Side-chain swaps in a minibinder against RusA

The target was RusA, a crossover junction endodeoxyribonuclease that resolves Holliday junctions in DNA. The site lay along one of its helices and the neighbouring loops, where nonpolar side chains mingled with lysines and arginines.

Target sequence: MILELPYPPSVNTYWRANGKRRFISKEGVLFKTAVQAICFRDKVGSFGDARLSVNIYIHPRSRRIFDLDNCLKAILDALMSAGVYDDDSQIDMLSIARSTPKPGGSAVVTISEYGTKG

Starting binder, 72 residues: QSERDRRLFRKIFRNFKWVLRRSKAAASDRDGRRTVRKLEQIYEILRENFGDTGEIFREFEKFMRKIRRLRQ

The binder's first two helices lay against the target stretch from Lys26 to Arg41, while binder Arg4 and Lys11 reached backbone groups beyond it. Every structure and every effect on binding described here was computed, not measured. Each mutant was made from, and compared with, the best design up to that point, called the working design. Swaps always refer to binder residues.

1. p.Gln1Leu + p.Asp5Arg came out ahead in the prediction. Gln1 had made no lasting contact, whereas leucine rested on target Phe40. In helix 1, Asp5 had touched Phe40 and formed a salt bridge with target Lys43; arginine gave up that bridge, lay against both residues and hydrogen-bonded to the Phe40 backbone. Binder Phe57 also reached Phe40, and binder Lys38 paired with target Glu27. Fuller burial of the aromatic ring may have helped, though neither swap was tested alone. Both entered the working design.

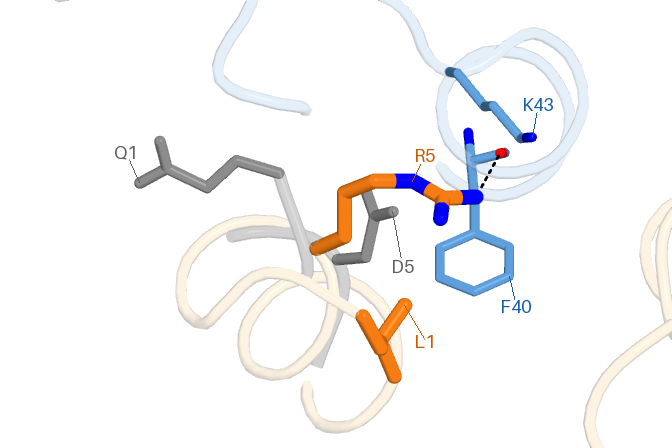
The swaps p.Gln1Leu + p.Asp5Arg beside target Phe40 and Lys43, with old side chains gray, new ones orange and target residues blue. Only one of the repeated predictions is pictured each time, with dashes for its possible hydrogen bonds; the discussion ignores those that don't recur across predictions.

2. p.Phe9Leu + p.Asn15Asp + p.Val19Leu was inferior by the score. Among these helix 1 positions, Leu9 still met target Phe40, but Leu19 lost valine's contact with target Lys26. Asp15 exchanged asparagine's hydrogen bonds to target Thr33 and Gln36 for a salt bridge with Lys32. Nearby packing also thinned, so the cause remained open.

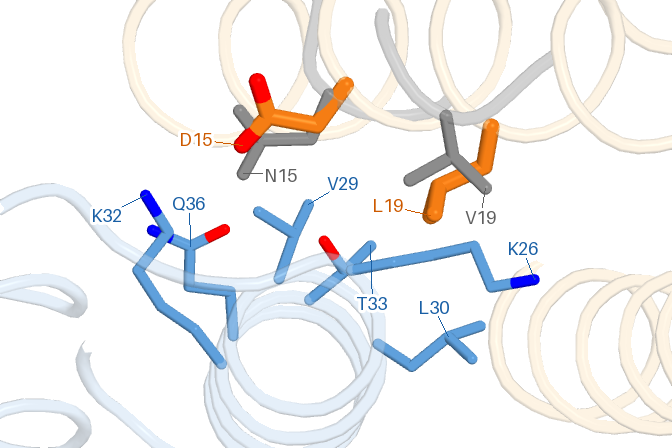
The swaps p.Asn15Asp and p.Val19Leu with target Lys26, Val29, Leu30, Lys32, Thr33 and Gln36.

3. p.Lys11Gln + p.Ile42Asp + p.Ile45Ala fell far behind in the prediction. The helix 2 isoleucines had covered target Thr33, Ala34, Ala37, Ile38 and Arg41, and neither replacement held a contact. Gln11 bonded to target Gln36 instead of the Ser81 backbone, and helix 2 lost its polar links to target Lys26 and Glu27. A charge and a very short side chain probably suited this largely nonpolar strip poorly.

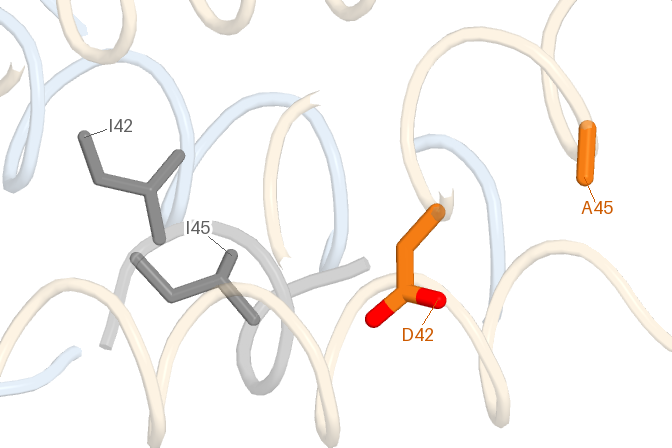
The swaps p.Ile42Asp and p.Ile45Ala, with the old binder laid onto the new pose and no target residue near enough to draw.

4. p.Asn15Asp + p.Arg34Tyr was expected to reduce affinity. Asp15 again paired with target Lys32 and let go of Thr33 and Gln36. In helix 2, Arg34 had formed a salt bridge with target Glu27, while tyrosine only grazed Leu30. Binder Lys38 lost its bridge to Glu27 too, so either swap could have been responsible.

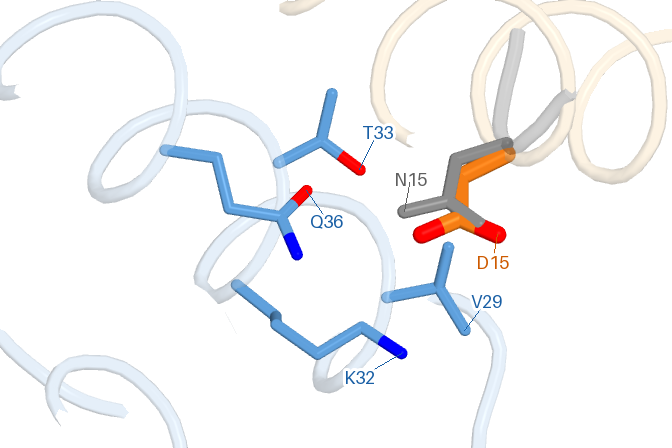
The swap p.Asn15Asp with target Val29, Lys32, Thr33 and Gln36.

5. p.Leu46Ile + p.Phe50Met + p.Gly54Ser was superior by the score. Ile46, in helix 2, lay on target Ala37 and Phe40 just as leucine had, and loop positions 50 and 54 had no stable target contact before or after. Binder Ile42 newly reached target Leu30. A subtle reseating of the helix was possible, but the contacts singled out no swap. All three were carried forward.

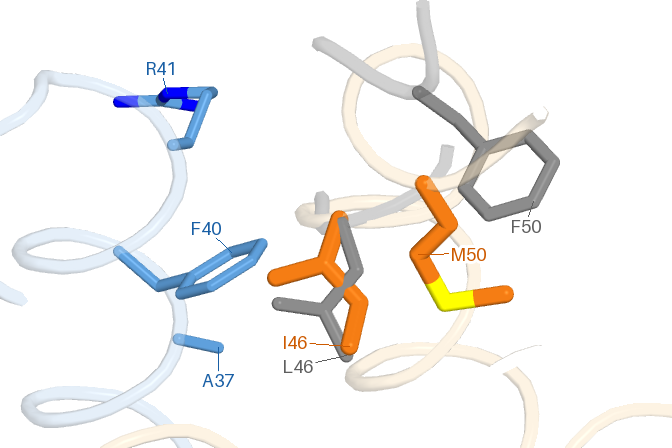
The swaps p.Leu46Ile and p.Phe50Met near target Ala37, Phe40 and Arg41.

6. p.Arg34Tyr scored level with the working design, in which Arg34 no longer held a target contact. Tyrosine leaned on target Glu27 and hydrogen-bonded to it, while binder Leu39 lost touch with target Leu30. Gain and loss may have cancelled, and arginine stayed.

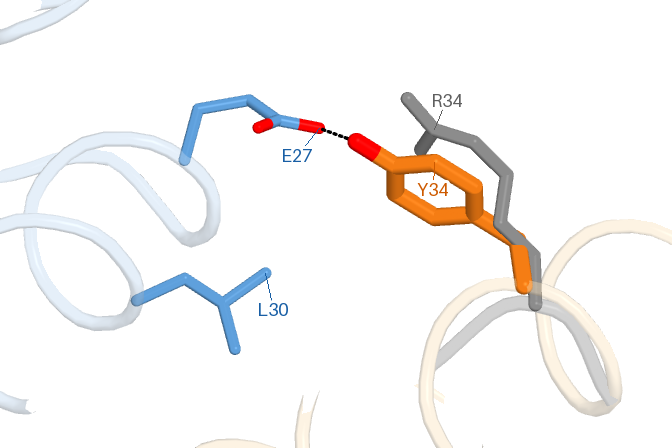
The swap p.Arg34Tyr beside target Glu27 and Leu30.

7. p.Asn15Asp, on its own, came out behind in the prediction. Aspartate retained the packing on target Val29 and Thr33 and the hydrogen bond to Thr33, and it added the Lys32 salt bridge, but the bond to Gln36 was gone. An amide can both donate and accept hydrogen bonds, whereas a carboxylate only accepts and is costly to strip of water. The salt bridge apparently did not repay that cost.

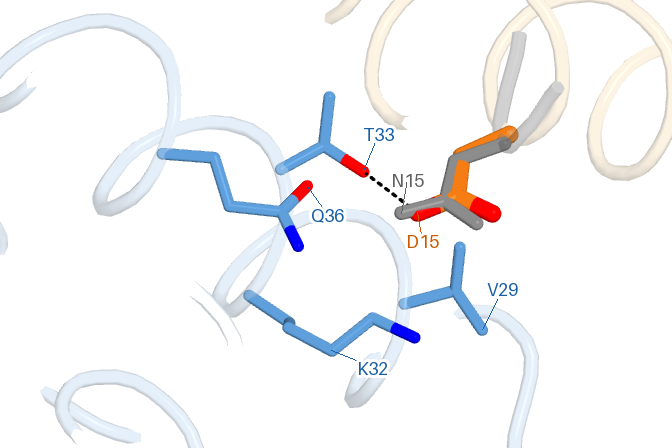
The swap p.Asn15Asp among target Val29, Lys32, Thr33 and Gln36.

8. p.Thr53Asn left predicted affinity essentially unchanged. This loop position had touched target Phe40 in the starting binder, but by now neither threonine nor asparagine engaged the target, which fitted the flat result. Threonine was retained.

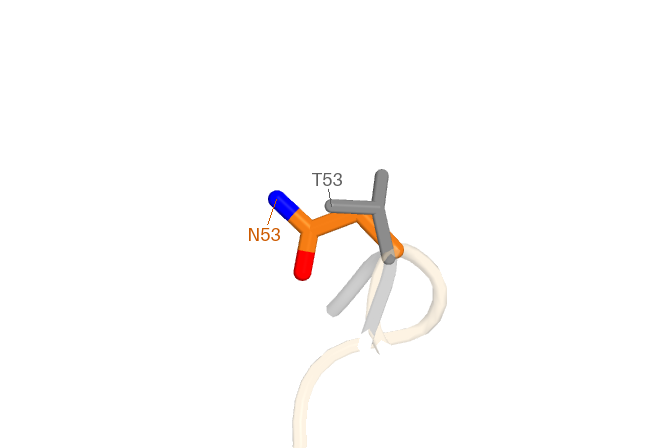
The swap p.Thr53Asn, with no target residue close enough to show.

9. p.Asn15Asp + p.Leu39Val + p.Glu59Gln was markedly inferior by the score. Asp15 once more gained target Lys32 and lost Gln36. Leu39, in helix 2, had rested on target Leu30, which the shorter valine scarcely reached; position 59, in helix 3, stayed clear of the target. Binder Phe57 also left target Phe40. Looser packing may have compounded the aspartate's penalty.

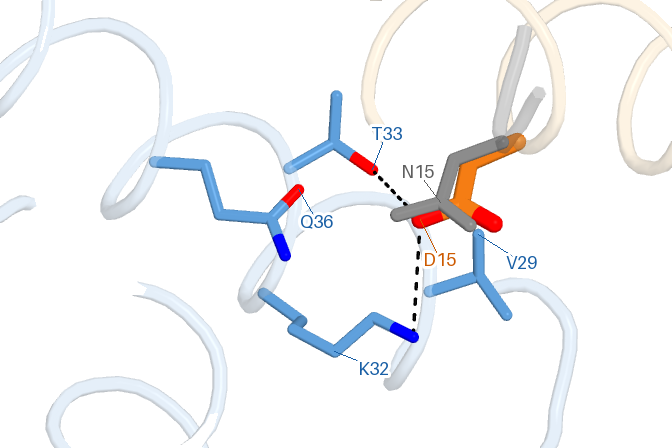
The swap p.Asn15Asp shown against target Val29, Lys32, Thr33 and Gln36.

10. p.Lys38Asp made no appreciable difference to the prediction. Both side chains lay against target Leu30 from helix 2, and the lysine was no longer paired with Glu27. Charge therefore seemed to matter little here, and the swap was not adopted.

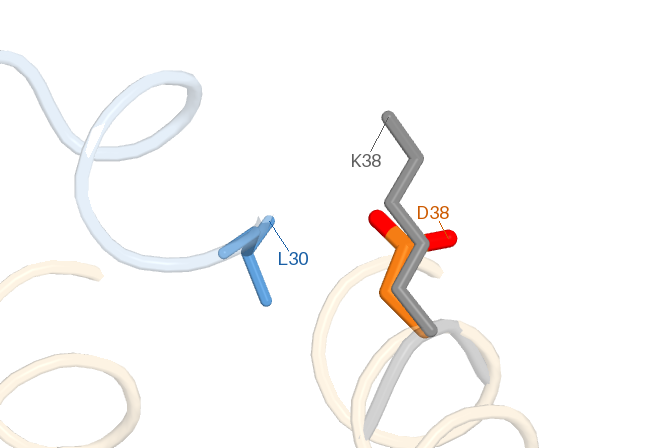
The swap p.Lys38Asp next to target Leu30.

11. p.Arg4Ile + p.Ile12Met was expected to lower affinity. Arg4 had hydrogen-bonded to the backbone of target Val44 and Gly83 and lain along Gly45 and Ser46; isoleucine, shorter and lacking a side-chain donor, held none of these. Met12 added target Thr33 and Phe40 to isoleucine's Gln36 and Ala37, but binder Phe9, Ile42 and Ile45 lost packing. The missing arginine anchor was a plausible cause, as was crowding by methionine.

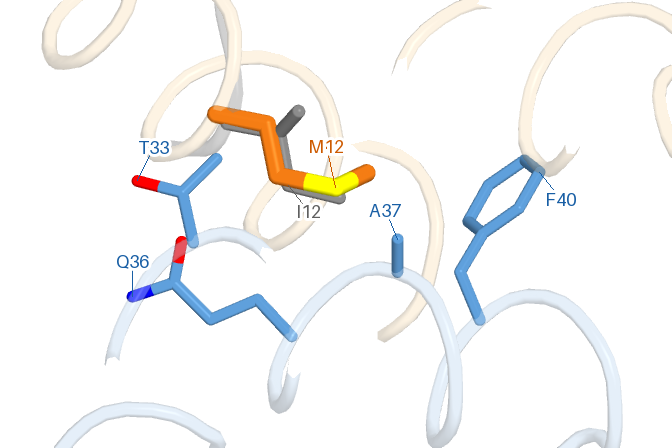
The swap p.Ile12Met with target Thr33, Gln36, Ala37 and Phe40.

12. p.Val19Glu + p.Ile45Leu + p.Ile46Val came out well behind in the prediction. Leu45 and Val46 touched the same target residues as the isoleucines had. Glu19 placed a charge against nonpolar target Val29 and Leu30 and lost Lys26, while binder Phe16 and Trp18 lost their contacts. That pointed to a disturbed helix 1, although altered shapes in helix 2 could also have contributed.

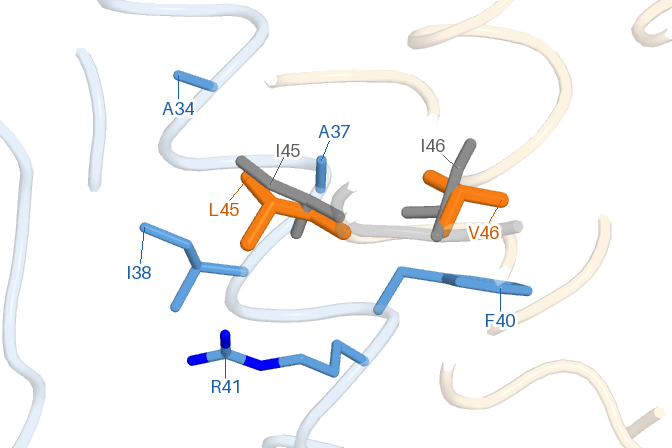
The swaps p.Ile45Leu and p.Ile46Val facing target Ala34, Ala37, Ile38, Phe40 and Arg41.

13. p.Arg22Glu + p.Ile45Trp proved inferior by the score. Arg22, in helix 1, had only brushed target Phe23 and Lys26, and glutamate made no lasting contact. Trp45 kept target Ile38 but traded Ala37 and Arg41 for Ala34, and binder Ile42 came off target Leu30. The large ring may have fitted this surface less closely than isoleucine.

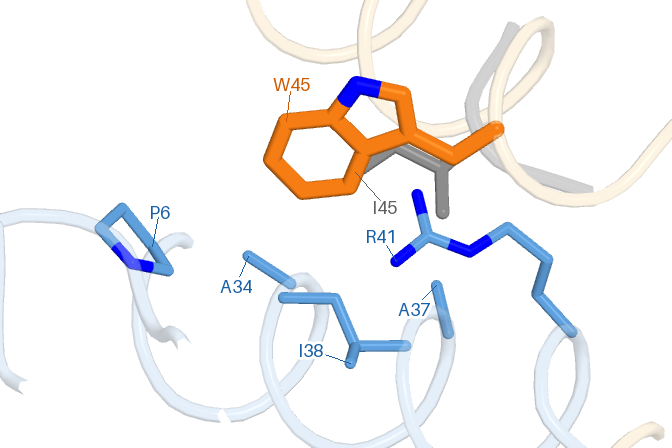
The swap p.Ile45Trp with target Pro6, Ala34, Ala37, Ile38 and Arg41.

14. p.Gly32Ile was expected to enhance affinity. Neither residue held a target contact, so the interface offered no direct explanation. Glycine is a poor helix former, and replacing it may have steadied helix 2 where its neighbours Asp31 and Thr35 met target Lys26. The swap joined the working design.

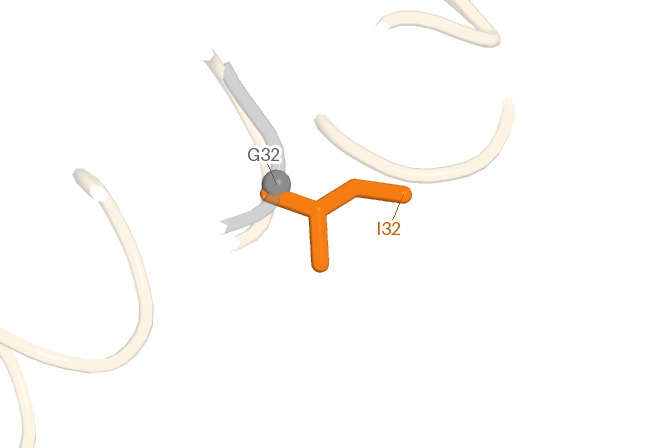
The swap p.Gly32Ile, with no target residue within drawing distance.

15. p.Phe9Ile tied with the working design in the prediction. Isoleucine met target Phe40 as phenylalanine had, and binder Met50 took over from Phe57 against the same ring. A nonpolar side chain seemed sufficient here, aromatic or not. Phenylalanine remained.

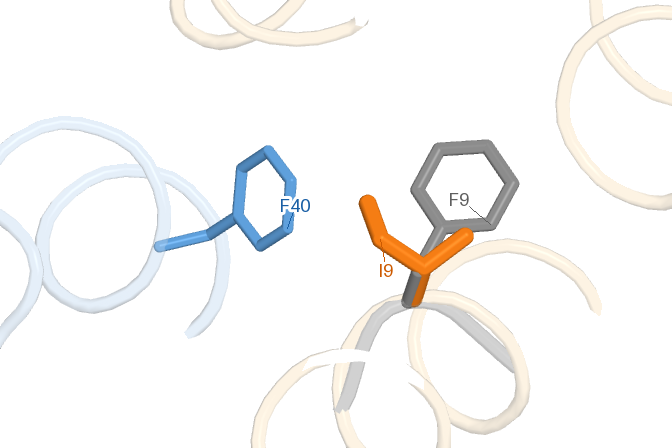
The swap p.Phe9Ile against target Phe40.

16. p.Lys11Ile + p.Asp31Glu + p.Ile46Glu was far inferior by the score, and the binder could not be placed reliably, leaving its new contacts unknown. Lys11 had bonded to the target Ser81 backbone, Asp31 had paired with target Lys26, and Ile46 had covered target Ala37 and Phe40. Losing a donor and putting a charge on a nonpolar patch were both plausible liabilities.

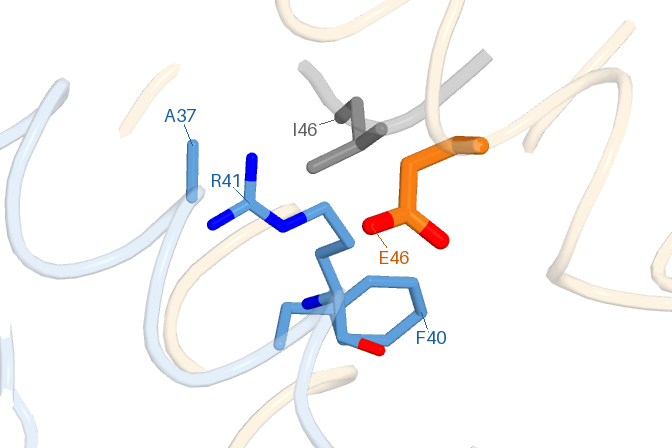
The swap p.Ile46Glu near target Ala37, Phe40 and Arg41, with the mutant laid onto the earlier design's pose.

17. p.Ile12Gln + p.Arg34His + p.Phe57Tyr was expected to reduce affinity sharply, and its binding mode was uncertain. Ile12 had sat centrally on target Thr33, Gln36 and Ala37, Phe57 had touched target Phe40 from helix 3, and Arg34 had been near the like charge of target Lys26. Added polarity at the two packing positions might have outweighed any relief of repulsion.

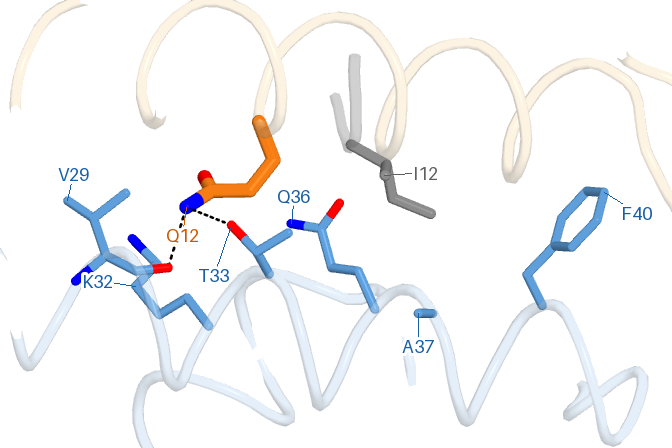
The swap p.Ile12Gln with target Val29, Lys32, Thr33, Gln36, Ala37 and Phe40.

18. p.Leu1Trp + p.Lys11Phe + p.Arg22Phe trailed far behind in the prediction, again without a dependable pose. Aromatic rings replaced residues that had contacted target Phe40, the Ser81 backbone and Lys26, respectively. Phenylalanine could not supply lysine's hydrogen bond, and the added bulk may have fitted poorly, but blame could not be assigned.

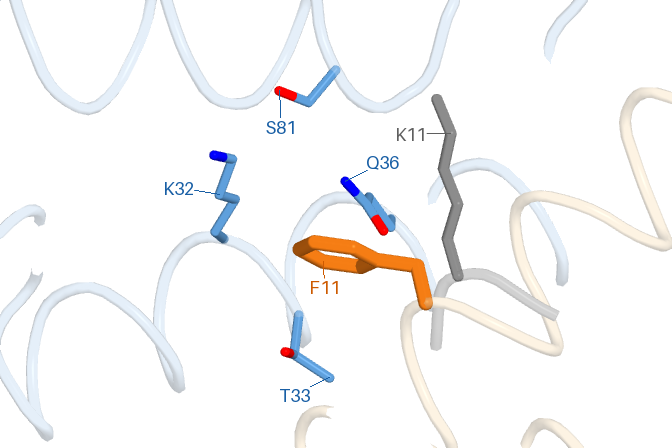
The swap p.Lys11Phe near target Lys32, Thr33, Gln36 and Ser81.

The best design overall was mutant 14, carrying p.Gln1Leu + p.Asp5Arg + p.Gly32Ile + p.Leu46Ile + p.Phe50Met + p.Gly54Ser. It came out far ahead of the starting binder in the prediction, with a confidently modelled interface.

Final sequence: LSERRRRLFRKIFRNFKWVLRRSKAAASDRDIRRTVRKLEQIYEIIRENMGDTSEIFREFEKFMRKIRRLRQ

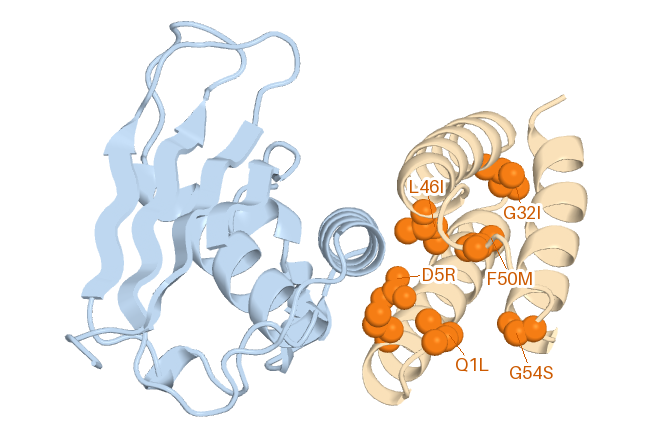
The final complex, with the target pale blue, the binder pale orange and side chains that differ from the start as orange spheres.

The predictions favored nonpolar cover along the target helix. Binder Leu1, Leu8, Phe9, Ile46 and Phe57 surrounded target Phe40, while Ile12, Trp18, Val19, Leu39, Ile42 and Ile45 covered the strip from target Val29 to Ile38. Polar residues framed this core: binder Arg4, Arg5 and Lys11 bonded to target backbone, Asp31 and Thr35 held target Lys26, and the neutral amide of Asn15 bridged target Thr33 and Gln36. Isoleucine was preferred over glycine at binder position 32, and positions 9, 34, 38 and 53 tolerated the single swaps tried.

The clearest thing to avoid was aspartate at binder position 15, despite its salt bridge. With less certainty, because these swaps came in groups, the predictions also disfavored replacing Arg4 or Lys11, adding charge or polarity at positions 12, 19, 42 and 46, and shrinking Leu39 or departing from isoleucine at position 45.